The target was a bacterial DNA-binding transcriptional regulator of the MarR family.

Target sequence: MASAPFPDLAETLGSLLRRPYARLQARLYERLAAEGFPEIRSAHSAVFRHLPTEGGRLTDLATAAGMTKQSMAYLVESLTDHGYLRIQADPADGRAKRVVFTAKGRRCIQAALRISQEMEHEAAAKMPKGSLAELRRLLGDLNEIV

Starting minibinder sequence: SSSSSSSEDEIEKILDKLDMLYVMIQVFFRRAAKNGHLSKKDFKAFKKIAKEYIKLARKLAEQQ

Modelled complex:
Amino acid sequence: MASAPFPDLAETLGSLLRRPYARLQARLYERLAAEGFPEIRSAHSAVFRHLPTEGGRLTDLATAAGMTKQSMAYLVESLTDHGYLRIQADPADGRAKRVVFTAKGRRCIQAALRISQEMEHEAAAKMPKGSLAELRRLLGDLNEIV
Amino acid sequence: SSSSSSSEDEIEKILDKLDMLYVMIQVFFRRAAKNGHLSKKDFKAFKKIAKEYIKLARKLAEQQ
């Protein structure tokens, strides 16, 4: 594990973005575990980002997440096994199944949002005034360019 | 994107894949625990997933 001979590569925009992102994600899952949600991993975010609050069909969830039905089925099974989701009959079509959040699943989402906001506040307190807000604006601009 | 960022992109892809494979592996462990065994189909899938996990974990270790 020799250090790179070209320190400019470690300072590319991609590297500068990647490192704090990875650290924030690791801290999020660590704090979720401390609050009673130790089973949540990065892969599960595909469910939390794409399953509507009222629930939905597995195939629709897979499509929205850009995943195969089989891959999404593993994630849903994992979350169901740990009490974050349940499967129920679709009220509009009794033969169809819906994936829905449990109360624990909803609390987990709310905790993840709150923790993310707390981490942002903590970071802002250690940065020059207004600089994190400016970083957020610049990242938004960059997303539109790239 | 630039060629200098492609190996870091590959590391992130490996980490994402390992995380997904880990979830899949744990699903099979829980099925086995509940049922006392894995079906032939599940065992075949488990072996394939486990081999892929080991392959990618070794690839990640080589890049560090």
């Amino acid at each position: 594990m020799a250090s790179a001979p070209f320190p400019d590569l470690a300072e590319t925009l991609g590297s500068l973005l990647r490192r704090p992102y990875a650290r924030l994600q690791a801290r999020l899952y660590e704090r979720l575990a401390a609050e009673g949600f130790p089973e949540i991993r990065s892969a599960h975010s595909a469910v939390f980002r794409h399953l509507p609050t009222e629930g939905g069909r597995l195939t629709d969830l897979a499509t929205a997440a850009g995943m195969t039905k089989q891959s999404m089925a593993y994630l849903v099974e994992s979350l169901t096994d740990h009490g974050y989701l349940r499967i129920q009959a679709d009220p509009a079509d009794g033969r169809a199944k819906r994936v829905v959040f449990t109360a624990k699943g909803r609390r987990c989402i709310q905790a993840a949002l709150r923790i993310s906001q707390e981490m942002e506040h903590e970071a802002a307190a250690k940065m020059p005034k207004g600089s994190l807000a400016e970083l957020r604006r610049l990242l938004g601009d960059l997303n539109e360019i790239v | 994107s630039s060629s200098s960022s492609s190996s870091e992109d590959e590391i992130e892809k490996i980490l994402d894949k390992l995380d997904m494979l880990y979830v899949m592996i744990q699903v099979f462990f829980r099925r086995a625990a509940k049922n006392g065994h894995l079906s032939k189909k599940d065992f075949k899938a488990f072996k394939k997933i486990a081999k892929e996990y080991i392959k990618l974990a070794r690839k990640l270790a080589e890049q560090q």

All structures and effects on binding described here were computed, and none has been tested by experiment.

## Round 1: Three charged positions

The first swaps were D9E, E12K and R31F, all in the binder's first helix. Asp9 had formed a salt bridge with the target's Arg18, Glu12 had rested against that arginine, and Arg31 had paired with the target's Glu77. Predicted binding was sharply reduced, and no reliable complex emerged. Placing lysine beside an arginine while removing a salt bridge may have spoiled the charge match.

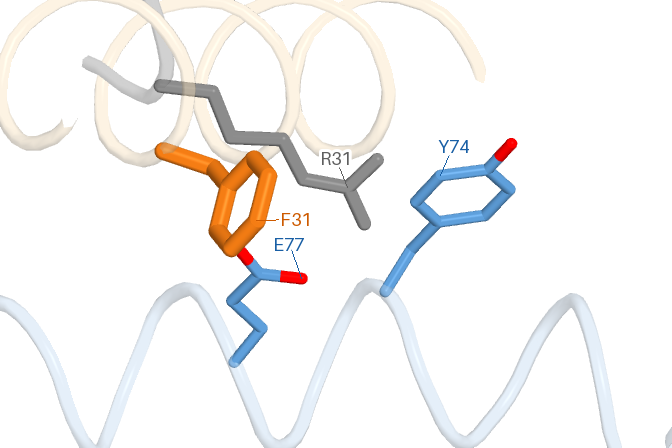
R31F overlaid on the earlier pose near Tyr74 and Glu77, with the old side chain gray, the new one orange and target residues blue. The close-ups each come from a single predicted structure, whose polar contacts are dashed; the text follows the consensus of the predictions, so the two can differ.

## Round 2: Positions 8, 12, 28 and 30

E8Y, E12R, F28W and R30M came next. On the target, Glu8 had grazed Ser15 and Arg18, Glu12 had contacted Arg18, and Phe28 had leaned on Tyr74. Arg30 had touched the target's His82 and held its Asp81 through a salt bridge and a backbone hydrogen bond. The variant underperformed badly in silico, leaving its placement uncertain. Again, a positive charge near Arg18 and a lost ion pair were plausible causes.

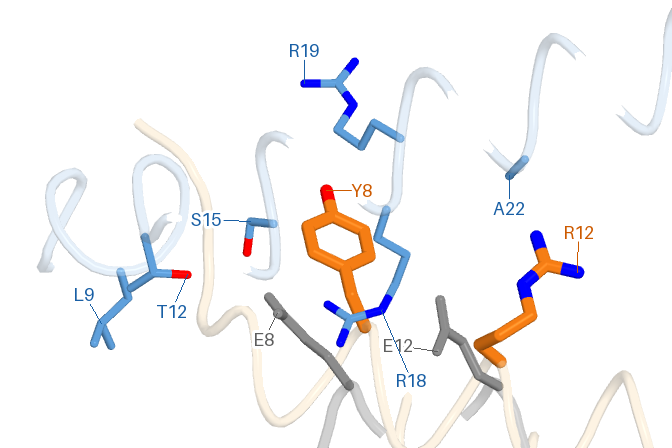
E8Y and E12R overlaid on the earlier pose near the target's Ser15, Arg18 and Arg19.

## Round 3: Along the first helix

This round combined Y22D, V27S, R31D and K34W. The original residues had contacted, respectively, the target's Arg41, its Tyr74–Glu77–Ser78 patch, Glu77 and Asp81. The modelled interaction became far weaker, with no dependable pose. Serine offered less nonpolar surface than valine, and Asp31 would probably have repelled Glu77.

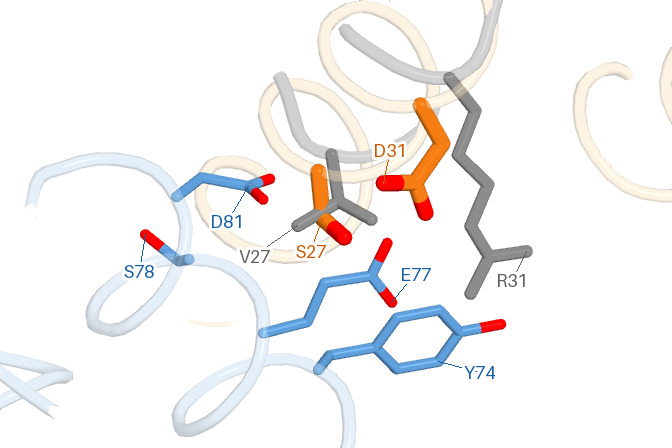
V27S and R31D overlaid on the earlier pose near the target's Tyr74, Glu77, Ser78 and Asp81.

## Round 4: The amino-terminal end

S4Y, E8A and E12D replaced a loop serine that brushed the target's Leu9 and the two glutamates near its Arg18. Predicted binding was essentially unchanged, and the starting design was retained. Tyr4 lay against the target's Leu9 and Thr12, and Asp12 gained a salt bridge to Arg18 while the binder's Asp9 lost its own. Gains and losses may have cancelled.

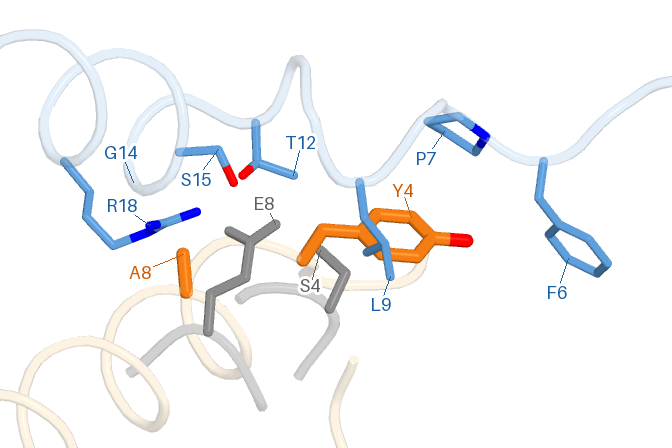
S4Y and E8A beside the target's Leu9, Thr12, Ser15 and Arg18.

## Round 5: Aromatic side chains

The swaps were E8W, V27W, R30Y and Q64W. Glu8 had only skimmed the target and Gln64 had no lasting contact, whereas Val27 sat against the target's Tyr74, Glu77 and Ser78, and Arg30 held its Asp81. The set was predicted to weaken binding greatly, and no trustworthy pose was found. Tryptophan may have been too bulky for the valine's site.

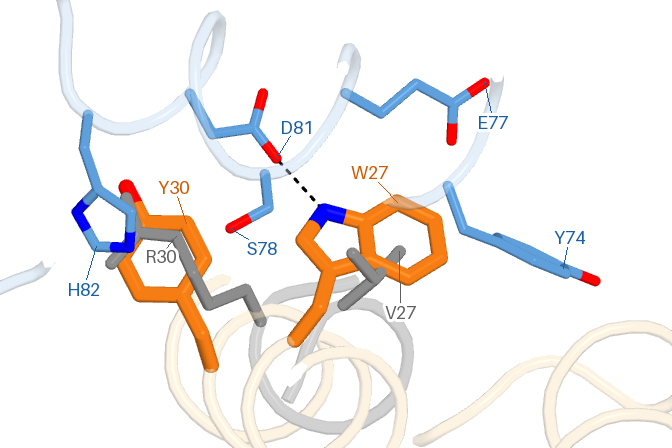
V27W and R30Y near the target's Tyr74, Ser78, Asp81 and His82.

## Round 6: The two methionines

M20I and M24I were accompanied by Y22R and R30K. On the target, Met20 had nestled among Ala43, Met67, Ser71 and Leu75, while Met24 touched Tyr74, Tyr22 touched Arg41, and Arg30 held Asp81. Predicted binding fell steeply. Ile24 still met Tyr74, but Ile20 reached only Met67, suggesting that a shorter, branched side chain filled the site poorly. Arg22 made no lasting contact, and both Lys30 and the binder's unchanged Asp19 lacked the earlier salt bridges.

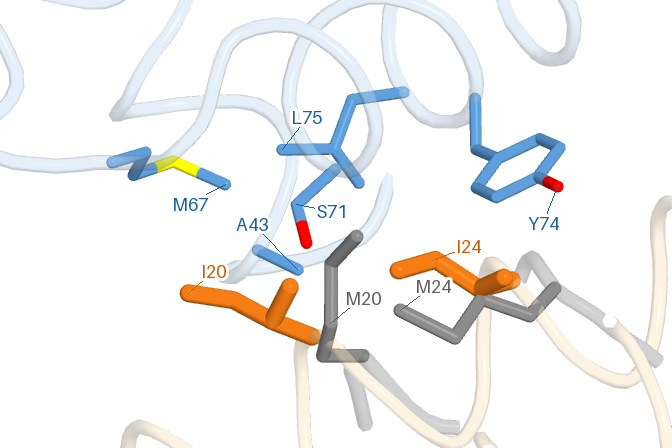
M20I and M24I beside the target's Ala43, Met67, Ser71, Tyr74 and Leu75.

## Round 7: Positions 5, 8, 12 and 19

S5P, E8Q and E12I altered residues near the target's Arg18. D19E lengthened an aspartate that paired with the target's Arg41 and hydrogen-bonded to the backbone of its Ser42 and Ala43. This variant was predicted to bind more weakly. Glu19 kept only the salt bridge, while Pro5 met the target's Ala10 and Ile12 spread over its Arg18, Arg19 and Ala22. Removing two acids beside these arginines may have outweighed the added packing.

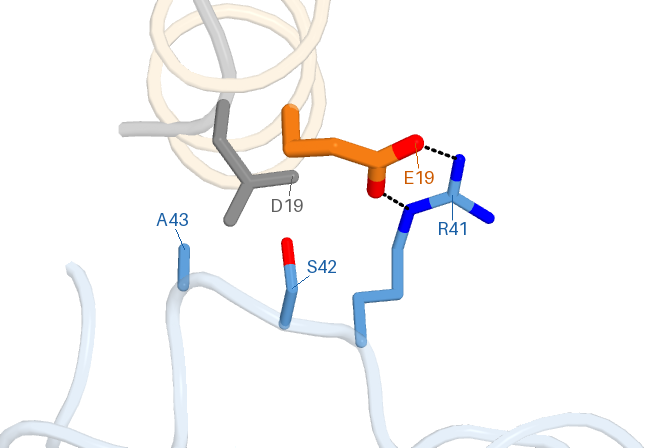
D19E beside the target's Arg41, Ser42 and Ala43.

## Round 8: Positions 4, 19 and 24

S4D, D19A and M24V replaced residues touching the target's Leu9 (lightly), Arg41 and Tyr74, respectively. The modelled interaction got weaker. Val24 still reached Tyr74, but Ala19 merely grazed the target's Ser42 and Ala43. Losing the charge that paired with Arg41 was a likely cost, and the binder's Asp9 also lost its salt bridge.

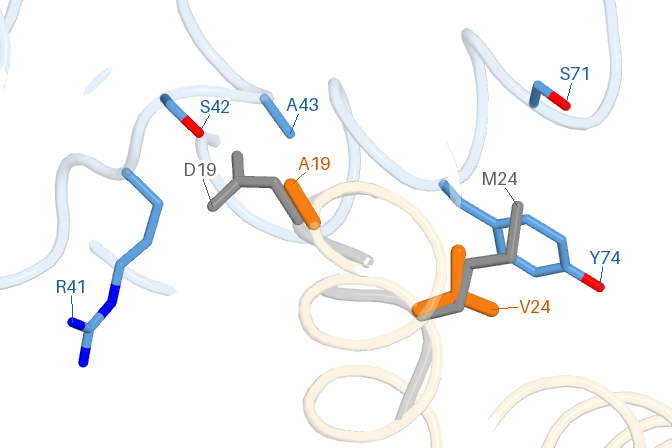
D19A and M24V near the target's Arg41, Ser42, Ala43 and Tyr74.

## Round 9: Branched side chains

S5I and E8V changed two residues that brushed the target's Arg18, and R31I replaced the partner of its Glu77. Together they were predicted to weaken binding severely, and the binder could not be placed reliably. As in the earlier swaps of Arg31, the loss of its salt bridge was a suspect, though it was never tested alone.

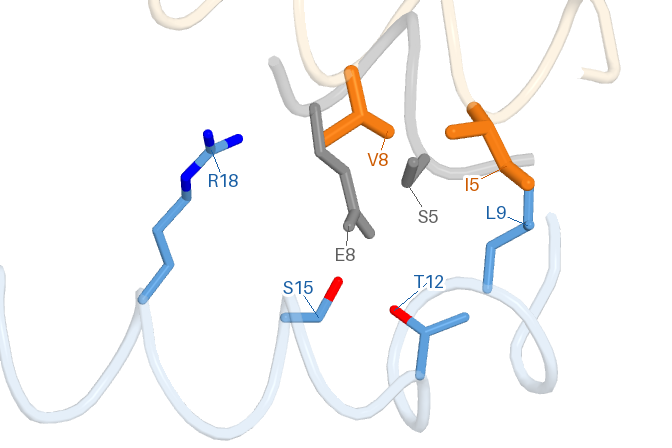
S5I and E8V near the target's Leu9, Thr12, Ser15 and Arg18.

## Round 10: Positions 13, 37 and 45

K13D, H37K and A45E lay in the binder's first helix, connecting loop and second helix, respectively. None of the old residues had touched the target consistently. Predicted binding was improved, and this became the best design so far. Asp13 formed a salt bridge with the target's Arg18, Glu45 brushed its Gln70 and Tyr74, and Lys37 stayed clear. The charge reversal near Arg18 offered the simplest explanation, although the swaps were not separated.

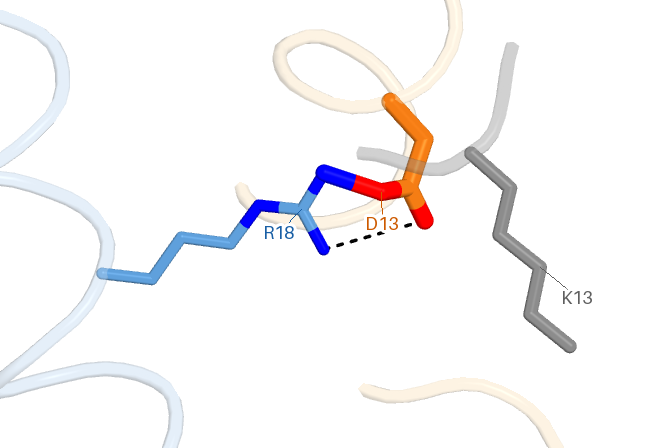
K13D beside the target's Arg18.

## Round 11: Positions 13, 20 and 45

D13K and E45A undid two of those swaps, which had contacted the target's Arg18 and, faintly, Tyr74. M20E replaced the methionine lodged against the target's Ala43, Met67, Ser71 and Leu75. The variant was predicted to bind much more weakly. Lys13 lost the salt bridge, and Glu20 made only glancing contacts, probably because a carboxylate suited this largely nonpolar site poorly.

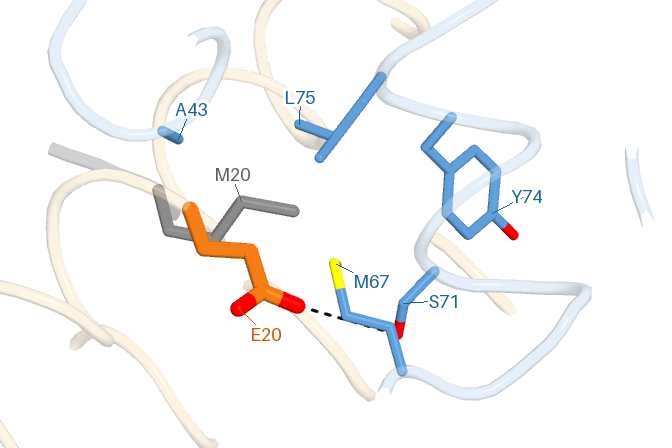
M20E among the target's Ala43, Met67, Ser71, Tyr74 and Leu75.

## Round 12: Charge and reach

The next set was E8R, D13E, E45D and I49T. In the best design so far, Glu8 paired with the target's Arg19 and Asp13 with its Arg18, while Glu45 and Ile49 skimmed its Tyr74. A large reduction in predicted binding followed. Arg8 sat close to Arg19, presumably repelling it, and Thr49 lost contact. Glu13 only brushed Arg18, suggesting that side-chain length mattered as well as charge.

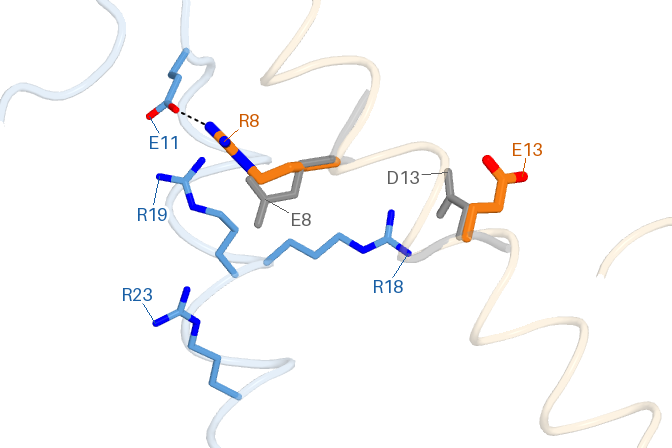
E8R and D13E near the target's Arg18 and Arg19.

## Round 13: Positions 5, 6, 15 and 19

S5P, S6A, L15K and D19E were tried together. Ser5 had grazed the target's Leu9, Ser6 and Leu15 had no regular partners, and Asp19 had held the target's Arg41 and the adjacent backbone. The variant outperformed its parent in silico and became the best design so far. Pro5 rested on the target's Ala2 and Ser3, and Glu19 retained only the salt bridge. The contacts did not clearly explain the gain. S5P and D19E had also appeared in round 7, so their value may have depended on the surrounding residues.

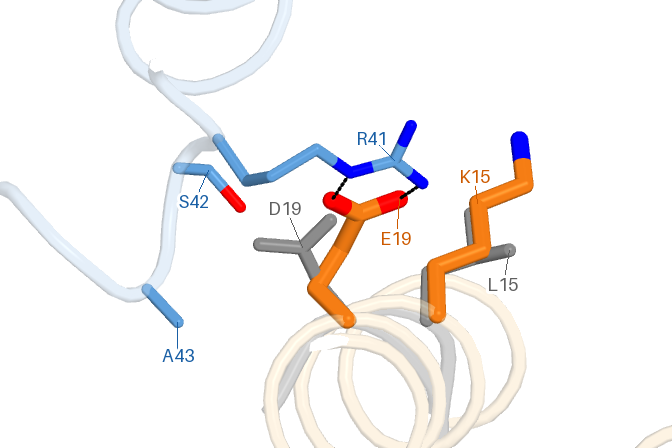
D19E and L15K near the target's Arg41, Ser42 and Ala43.

## Round 14: Positions 5, 28 and 30

P5R, F28W and R30Y replaced residues contacting the target's amino terminus, Tyr74 and Asp81, respectively. Predicted binding was reduced. Trp28 added a hydrogen bond to Tyr74 and Tyr30 made one to the target's His82, but Arg5 found no partner. The new bonds apparently did not repay the loss of the proline packing and the Asp81 salt bridge.

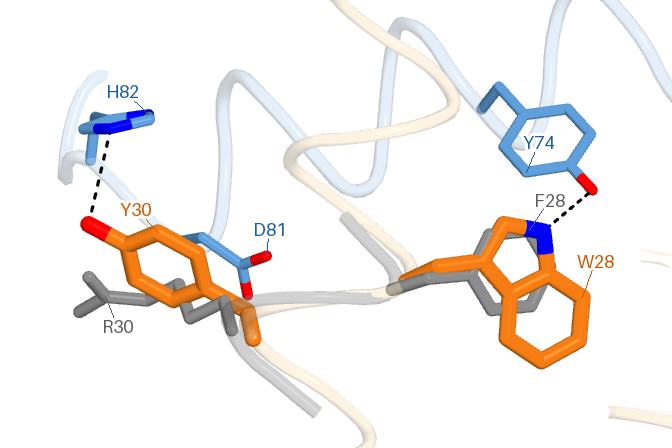
R30Y and F28W beside the target's Tyr74, Asp81 and His82.

## Round 15: Positions 8, 19, 22 and 49

The swaps were E8H, E19K, Y22F and I49L. On the target, Glu8 had paired with Arg19, Glu19 and Tyr22 had engaged Arg41, and Ile49 had brushed Tyr74. The modelled interaction weakened greatly, yielding no credible pose. Two salt bridges were forfeited, and Lys19 probably repelled Arg41.

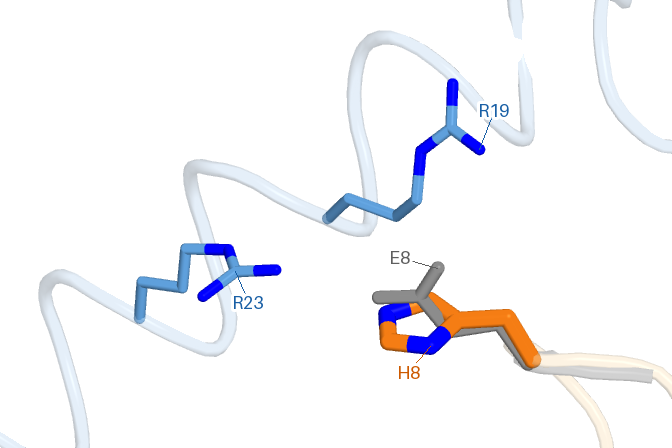
E8H overlaid on the earlier pose near the target's Arg19 and Arg23.

## Round 16: Lysines and an isoleucine

E8K and E19K reversed the charges facing the target's Arg19 and Arg41, while V27I and F28K changed two residues resting on its Tyr74. This design was predicted to bind far more weakly, and its pose was unresolved. Repulsion at both arginines was plausible, and the effect of the modest V27I swap could not be distinguished.

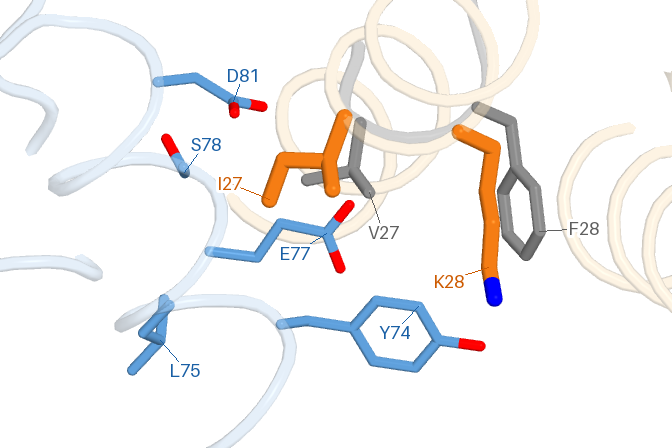
V27I and F28K overlaid on the earlier pose near the target's Tyr74, Glu77 and Ser78.

## Round 17: Positions 8, 28 and 45

E8Q, F28M and E45L replaced the partner of the target's Arg19 and two neighbours of its Tyr74. The combination underperformed in silico. Met28 and Leu45 both lay against Tyr74, but Gln8 touched Arg19 without a salt bridge, and the binder's Met20 and Val23 lost some packing. These losses may have exceeded the gain from leucine.

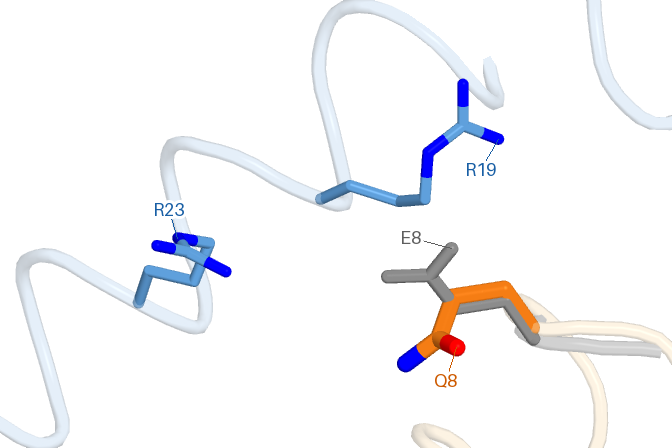
E8Q near the target's Arg19 and Arg23.

## Round 18: Positions 23, 28 and 64

V23I, F28M and Q64N were combined. Val23 had touched the target's Arg41 and Leu75, Phe28 had touched its Tyr74, and Gln64 had been free. The swaps were predicted to weaken binding. Ile23 additionally reached the target's His44, but the binder's Met20 lost contact with the target's Ala43, as in round 17. Both variants carried F28M, hinting that the aromatic ring helped seat the helix.

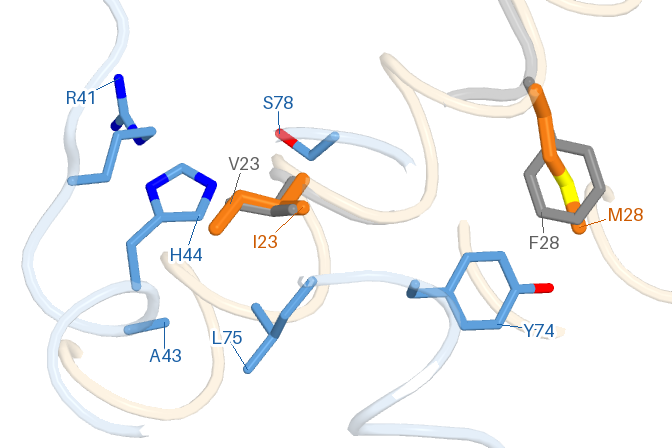
V23I and F28M near the target's Arg41, His44, Tyr74 and Leu75.

## What the predictions favored

The best design overall came from round 13. It carried S5P, S6A, K13D, L15K, D19E, H37K and A45E, and was predicted to bind more tightly than the start, with a confidently modelled interface.

Final sequence: SSSSPASEDEIEDIKDKLEMLYVMIQVFFRRAAKNGKLSKKDFKEFKKIAKEYIKLARKLAEQQ

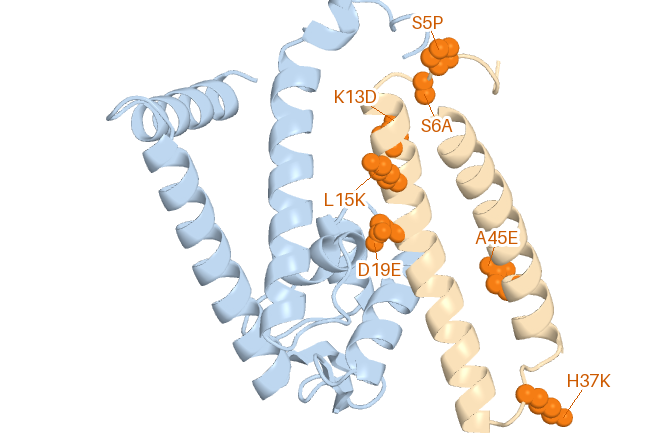
The final complex, with the target pale blue, the binder pale orange and side chains that differ from the start as orange spheres.

The predictions favored a binding helix with an acidic end, a nonpolar middle and a basic end. The binder's Glu8 paired with the target's Arg19, Asp13 and Asp16 with its Arg18, and an acid at position 19 with its Arg41. In the middle, the binder's flexible Met20 and small Val23 met the target's Leu75, Tyr22 lay against its Arg41, and Met24, Val27 and Phe28 covered its Tyr74. Further along, the binder's Arg30 and Arg31 matched the target's Asp81 and Glu77.

Since swaps always came in groups, these preferences remained inferences. The models argued against positive charges facing the target's arginines, against replacing the binder's Arg30 or Arg31, and against charged or branched residues at position 20 or much greater bulk at 27. Extra packing generally did not make up for a lost salt bridge.